The target is an acyl-CoA thioester hydrolase from Alteromonadaceae.

Target sequence: MPDSSPWQYPAPFVVSWKIQEQDIDHYQHVNNVAYLSQQENVAWQHSQSLGLSFEDYKALDRAMVIVRHELDYVKPAFREDELLCATWIVACDGRLQLTREFQYIRANTGETLYRGKTRFICVKLSSGQPARMPRPFAEVYQGAVIPATQGQ

Starting binder sequence: MSRRFSREERERILRMLDELAAQFPEDSNQREFIESMARRAREWFEEEDDGGISKAEILFILRVLLLGAKFQYGLSDEAFARGRRLLEELS

The two are predicted to dock like this:
Amino acid sequence: MPDSSPWQYPAPFVVSWKIQEQDIDHYQHVNNVAYLSQQENVAWQHSQSLGLSFEDYKALDRAMVIVRHELDYVKPAFREDELLCATWIVACDGRLQLTREFQYIRANTGETLYRGKTRFICVKLSSGQPARMPRPFAEVYQGAVIPATQGQ
Amino acid sequence: MSRRFSREERERILRMLDELAAQFPEDSNQREFIESMARRAREWFEEEDDGGISKAEILFILRVLLLGAKFQYGLSDEAFARGRRLLEELS
């Protein structure tokens, strides 16, 4: 068994991603938009695993939208690579802002290919105007903040 | 109220996305984001045919991505409102 985890934090939420031709740019590497699209997929699946459905967002007229990201393209990924794509909620103020980190590794080597840090704000789905997180969202997201980043 | 997209409804969504993409320079990240929305919409429509995703879920995801286009990529208020109206009409 490996003696250490390849992950920057414990307890990641992980989605597997097999690199396909549509993910590849002219240079035969995964293009930058594909990495970002996968962040959205992983974040959405994580929220669903925590019990938040699109019906909850719709009923409460809320969405979480990206306002900032910091991305590191550490190493290229290629066609037929299998990536393990992790996310963590690293901060949530329970009112407006949620911060996630992402790390993608090559499944067969454990080497990091990509890191992301993304800040979201809560808005009204109907208008896009900033709005407070409803209590159910705040409770779920704050409860999911990983211990390693609490108090920092 | 149909639980699945008609062919005409799918075409309206894709045309709307093409029109939004055209507001940005051809090689811009902004245009690529919206063109990626269109590619993903086509994949989701195929997934809907197989029962893997619902019309309601596709509409919700598109509404969230449209907000991203406004906040992250500077889509105009007018273009955002047009896109939002179409997605609401199809709900």
């Amino acid at each position: 068994m490996p003696d250490s985890s390849p992950w920057q934090y414990p307890a990641p939420f992980v989605v597997s991603w097999k690199i396909q031709e549509q993910d590849i740019d002219h240079y035969q590497h995964v293009n930058n938009v594909a990495y970002l699209s996968q962040q959205e997929n992983v974040a959405w699946q994580h929220s669903q695993s925590l019990g938040l459905s699109f019906e909850d967002y719709k009923a409460l007229d809320r969405a979480m939208v990206i306002v900032r990201h910091e991305l590191d393209y550490v190493k290229p990924a290629f066609r037929e690579d299998e990536l393990l794509c992790a996310t963590w909620i690293v901060a949530c103020d329970g009112r407006l802002q949620l911060t996630r980190e992402f790390q993608y590794i090559r499944a067969n080597t454990g080497e990091t290919l990509y890191r992301g840090k993304t800040r979201f704000i809560c808005v009204k789905l109907s208008s896009g105007q900033p709005a407070r997180m409803p209590r159910p969202f705040a409770e779920v997201y704050q409860g999911a903040v990983i211990p390693a980043t609490q108090g920092q | 109220m149909s639980r699945r997209f008609s062919r005409e409804e799918r075409e309206r969504i894709l045309r709307m996305l093409d029109e939004l993409a055209a507001q940005f320079p051809e090689d811009s990240n902004q245009r690529e984001f919206i063109e990626s929305m269109a590619r993903r919409a086509r994949e989701w429509f195929e997934e809907e045919d197989d029962g893997g995703i619902s019309k309601a879920e596709i509409l919700f995801i598109l509404r969230v991505l449209l907000l991203g286009a406004k906040f992250q990529y500077g889509l105009s208020d007018e273009a955002f409102a047009r896109g939002r109206r179409l997605l609401e009409e199809l709900s």

All structures and binding effects described here are model predictions, and experiments might show something different.

## Candidate 1: R40->H

Changing R40->H in the binder's second helix reduced predicted binding. The arginine had lain against target S37 and formed a salt bridge with target E40, whereas the histidine variant could not be placed reliably. Shorter and mostly neutral, histidine probably could not replace that charge pair.

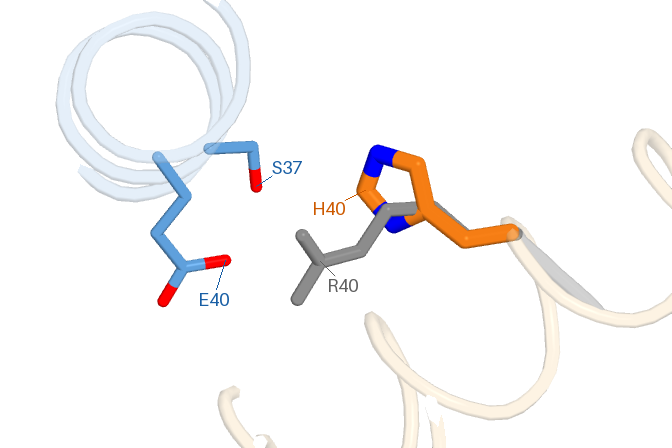
R40->H overlaid on the earlier pose near target S37 and E40, with the old side chain gray, the new one orange and target residues blue. Dashes in these pictures mark polar contacts in a single prediction; only those that persist from model to model count as bonds in the text.

## Candidate 2: F60->V

With F60->V in the third helix, the modelled interaction got weaker. The phenylalanine had rested on a hydrophobic patch formed by target W44, F54, Y57 and L125. Valine, probably too small to cover it, left the binder's position uncertain.

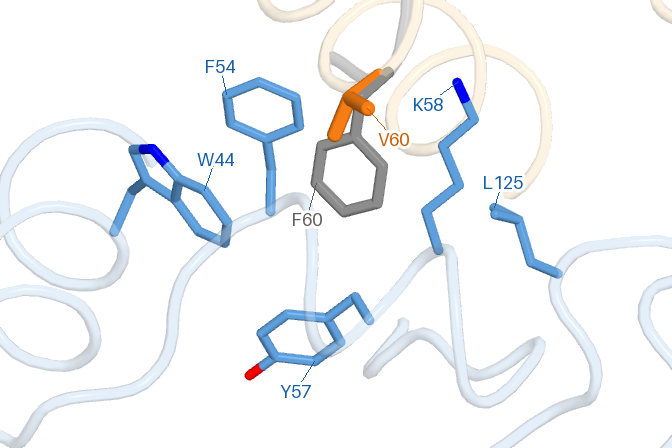
F60->V overlaid on the earlier pose, with target W44, F54, Y57, K58 and L125.

## Candidate 3: L65->Y

L65->Y, also in the third helix, was predicted to diminish binding. Leucine had only grazed target E40, and tyrosine yielded no dependable complex. So light a contact explains little, though the ring may have been too bulky.

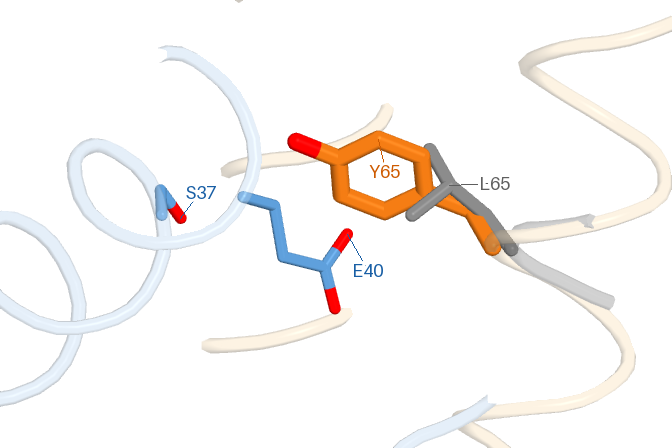
L65->Y beside target S37 and E40.

## Candidate 4: F60->M

Predicted binding was reduced by F60->M, and the binder's placement again became unreliable. Methionine is hydrophobic and longer than valine, so the two results suggest that the patch around target W44, F54 and Y57 prefers a broad aromatic ring.

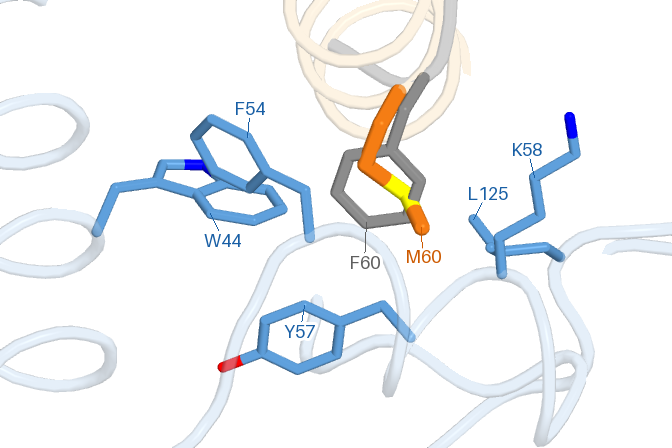
F60->M among target W44, F54, Y57, K58 and L125.

## Candidate 5: F71->H

The third-helix change F71->H weakened the modelled interaction. Phenylalanine had lain against G128 in a target loop, but histidine produced no trustworthy arrangement. Glycine leaves a flat surface that may suit a nonpolar ring better than a polar one.

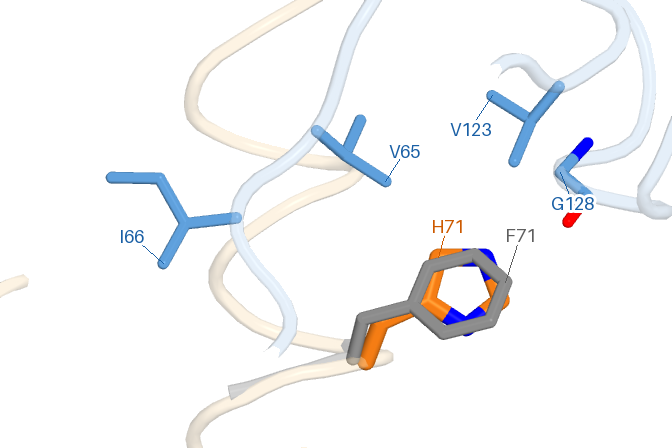
F71->H overlaid on the earlier pose near target V65, I66, V123 and G128.

## Candidate 6: I61->R

I61->R in the third helix greatly improved predicted binding and became the reference. Neither side chain touched the target consistently, although binder Q72 now packed against target I66. The local contacts did not explain so large a gain.

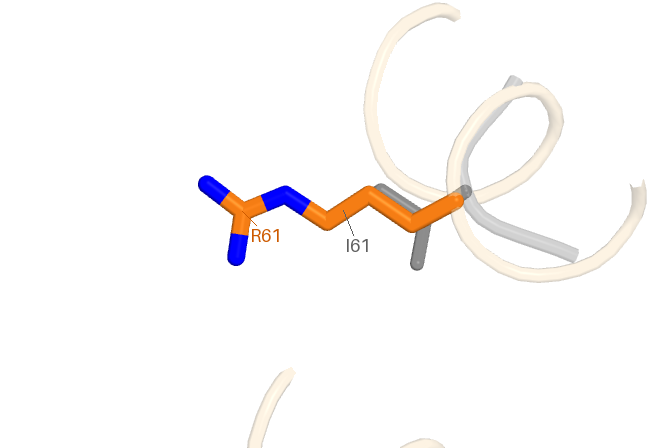
I61->R, with no target residue close enough to be drawn.

## Candidate 7: F71->N

F71->N was predicted to diminish binding. Where phenylalanine had packed on target G128, asparagine merely brushed target V65, V123 and G128, and binder E43 lost a hydrogen bond to target Q22. As with histidine, a polar group seemed a poor match for this largely nonpolar surface.

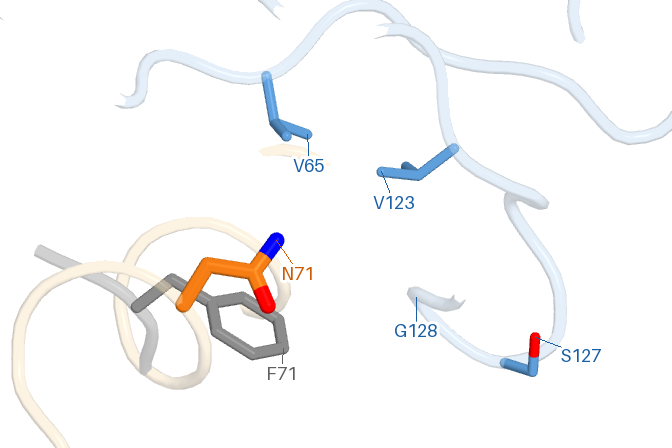
F71->N near target V65, V123, S127 and G128.

## Candidate 8: A56->P

A56->P left predicted binding essentially unchanged, and the reference kept alanine. Both residues packed against target F54. Proline often disrupts helices, but this position near the start of the third helix may have accommodated it.

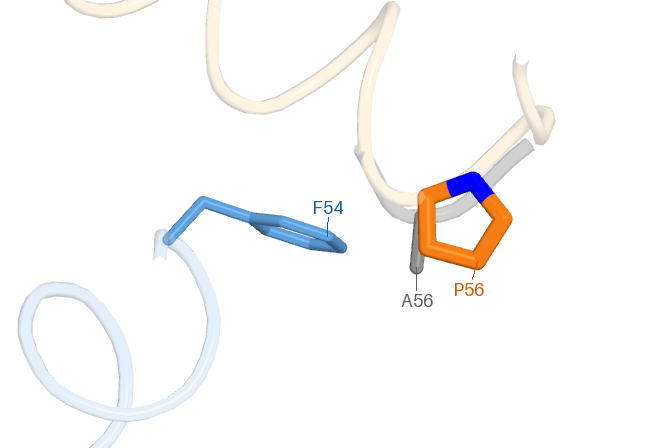
A56->P against target F54.

## Candidate 9: E32->V

The modelled interaction got stronger with E32->V in the second helix, and the change was carried forward. Glutamate had touched target V33, while valine met both N32 and V33. Binder F33 gained packing on target L36 and I66, and binder E35 on target V33, although binder E43 let go of target Q22 and binder L67 of target L125. Removing an acid from beside a hydrophobic side chain may have helped the helix settle.

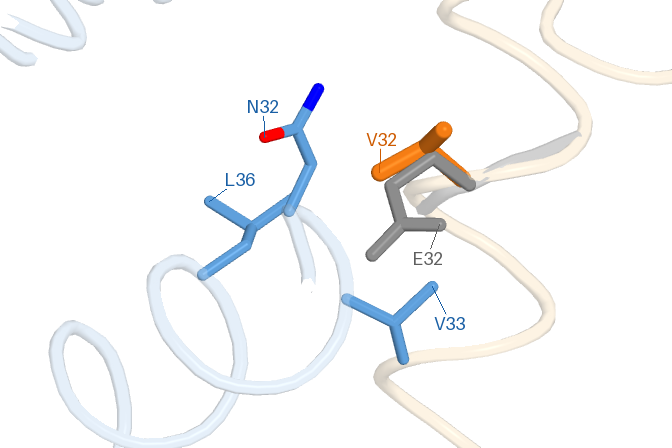
E32->V near target N32, V33 and L36, with the old binder overlaid on the new pose.

## Candidate 10: G68->E

G68->E in the third helix reduced predicted binding. Glycine had scarcely reached target V65 and I66, whereas glutamate packed on both and hydrogen-bonded to the I66 backbone. However, binder V32 lost target N32, and binder F33 lost target L36 and I66. Burying a charge against this hydrophobic strand probably cost more than the new bond returned.

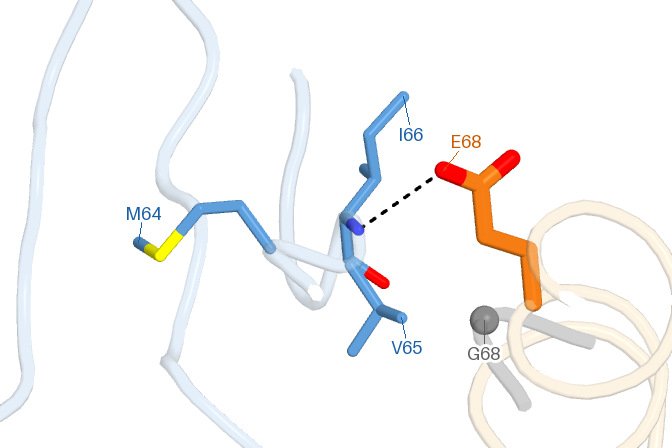
G68->E beside target M64, V65 and I66.

## Candidate 11: R61->Y

After R61->Y, the modelled interaction was weaker. In the current reference, arginine packed on target W44, as did tyrosine. Binder L67 regained target L125, but binder F33, F71 and Q72 lost their packing on target I66, V67 and R68, respectively. Since arginine outperformed both isoleucine and tyrosine, its positive charge may have mattered, with target E40 nearby.

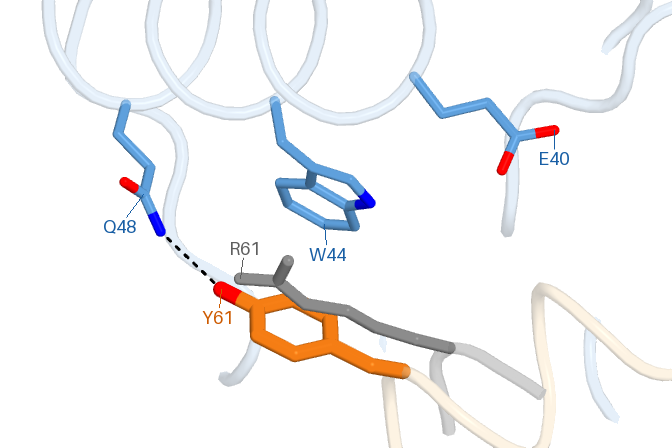
R61->Y near target E40, W44 and Q48.

## Candidate 12: R39->A

Predicted binding fell with R39->A in the second helix. Arginine had formed a salt bridge with target D23, hydrogen-bonded to the target Q22 backbone and lain along target V33, A34 and S37. Alanine only skimmed V33 and S37, and binder F33 and F71 also lost packing on the target strand. Both length and charge appeared useful here.

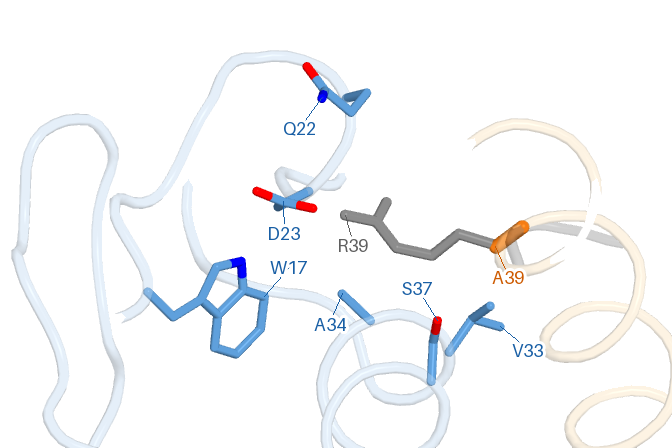
R39->A with target W17, Q22, D23, V33, A34 and S37.

## Candidate 13: V32->R

V32->R made no clear difference to predicted binding, so valine stayed. Arginine kept the contact with target V33 but not N32. Binder L67 picked up target L125, while binder F33 and E35 gave up the packing gained in candidate 9. That earlier benefit may therefore have come from removing glutamate more than from adding valine.

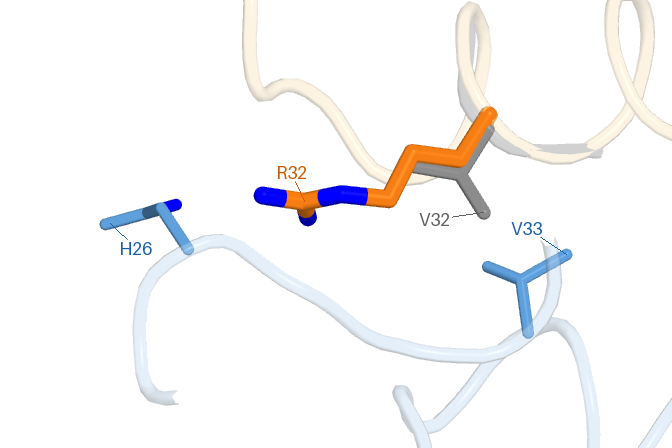
V32->R near target H26 and V33, with the old binder overlaid on the new pose.

## Candidate 14: W44->N

W44->N in the binder's second helix was predicted to boost binding and entered the reference. Tryptophan had packed on target E40, whereas asparagine made no lasting contact. Binder R40 exchanged its packing on target S37 and its hydrogen bond to target N41 for hydrogen bonds with S37, while binder F33 lost target L36. Removing the bulky ring may have let R40 sit more favorably.

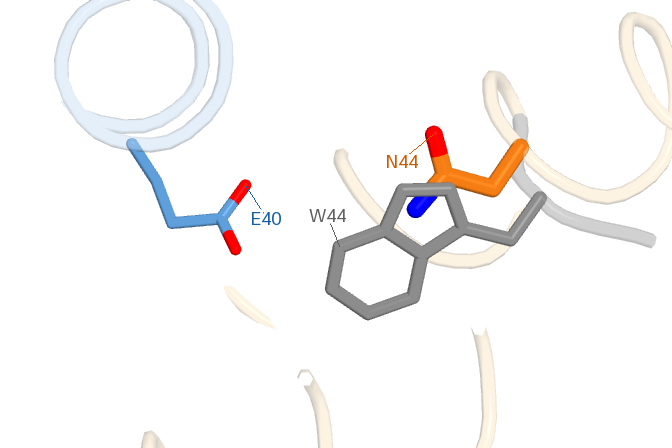
Binder W44->N beside target E40.

## Candidate 15: G68->E

Tried on the updated reference, G68->E again weakened the modelled interaction. Glutamate once more turned glycine's faint contact into packing on target V65 and I66, with a hydrogen bond to the I66 backbone. This time binder R40 lost a hydrogen bond to target Q38, and binder R61 its salt bridge with target E40. In both settings, the added side chain seemed to disturb the wider fit.

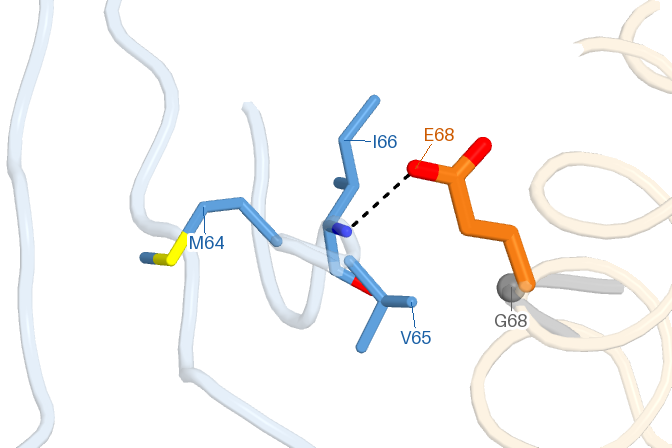
G68->E with target M64, V65 and I66.

## Candidate 16: N44->K

N44->K sharply reduced predicted binding. Asparagine had stayed largely clear of the target, and lysine only brushed target N41. Yet binder E35 lost target V33, and binder S36 lost its packing on target L36 and its backbone hydrogen bond to target S37. A long, charged side chain may have shifted the helix, though the local contact hardly explained the size of the drop.

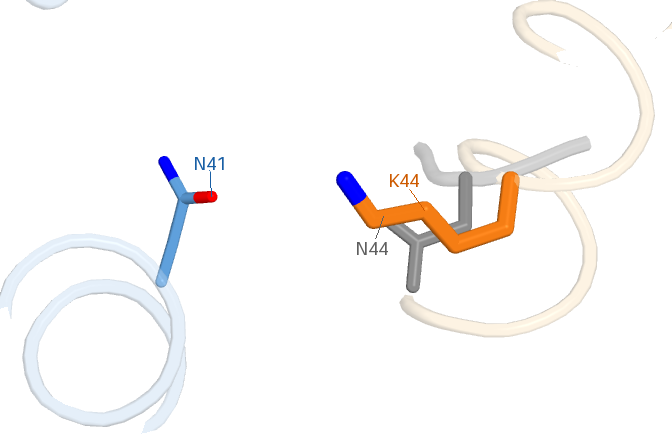
N44->K near target N41.

## Candidate 17: E43->Y

With E43->Y in the second helix, predicted binding was about the same, and the change was not kept. Glutamate had sat near the like charge of target D23. Tyrosine hydrogen-bonded to target W17 and D23 and packed on Q20, Q22 and D23. Binder R39 gained target N31 but lost its D23 salt bridge and S37 packing, and binder E35 lost target V33. These gains and losses apparently cancelled.

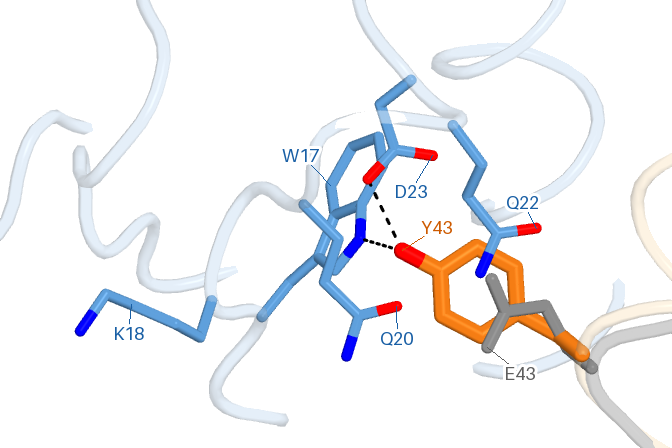
E43->Y among target W17, K18, Q20, Q22 and D23.

## The resulting design

Candidate 14 was the best overall, combining I61->R, E32->V and W44->N. Its predicted binding was far stronger than that of the starting binder, and its interface was modelled with confidence.

Final binder sequence: MSRRFSREERERILRMLDELAAQFPEDSNQRVFIESMARRARENFEEEDDGGISKAEILFRLRVLLLGAKFQYGLSDEAFARGRRLLEELS

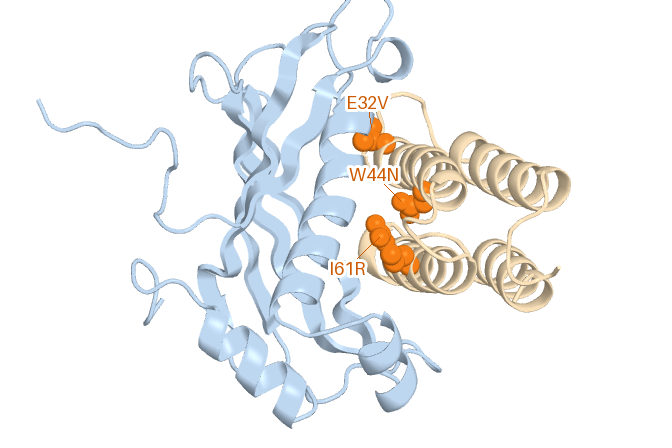
The final complex, with the target pale blue, the binder pale orange and side chains that differ from the start as orange spheres.

## What this target wants

The predictions favor phenylalanine at binder position 60, covering target W44, F54, Y57 and L125, and at position 71, against target G128. Smaller or nonaromatic replacements at 60 and polar ones at 71 fared worse.

They also favor arginine at binder positions 39, 40 and 61. In the final model, R39 paired with target D23, while R40 and R61 both paired with target E40. R61 also hydrogen-bonded to target N41 and packed on target W44.

Elsewhere on the binder, the models prefer valine or arginine to glutamate at 32, and a small, neutral asparagine to tryptophan or especially lysine at 44. They tolerate proline at 56 and tyrosine at 43, but argue against tyrosine at 65 and glutamate at 68, where extra local contacts came with losses elsewhere in the interface.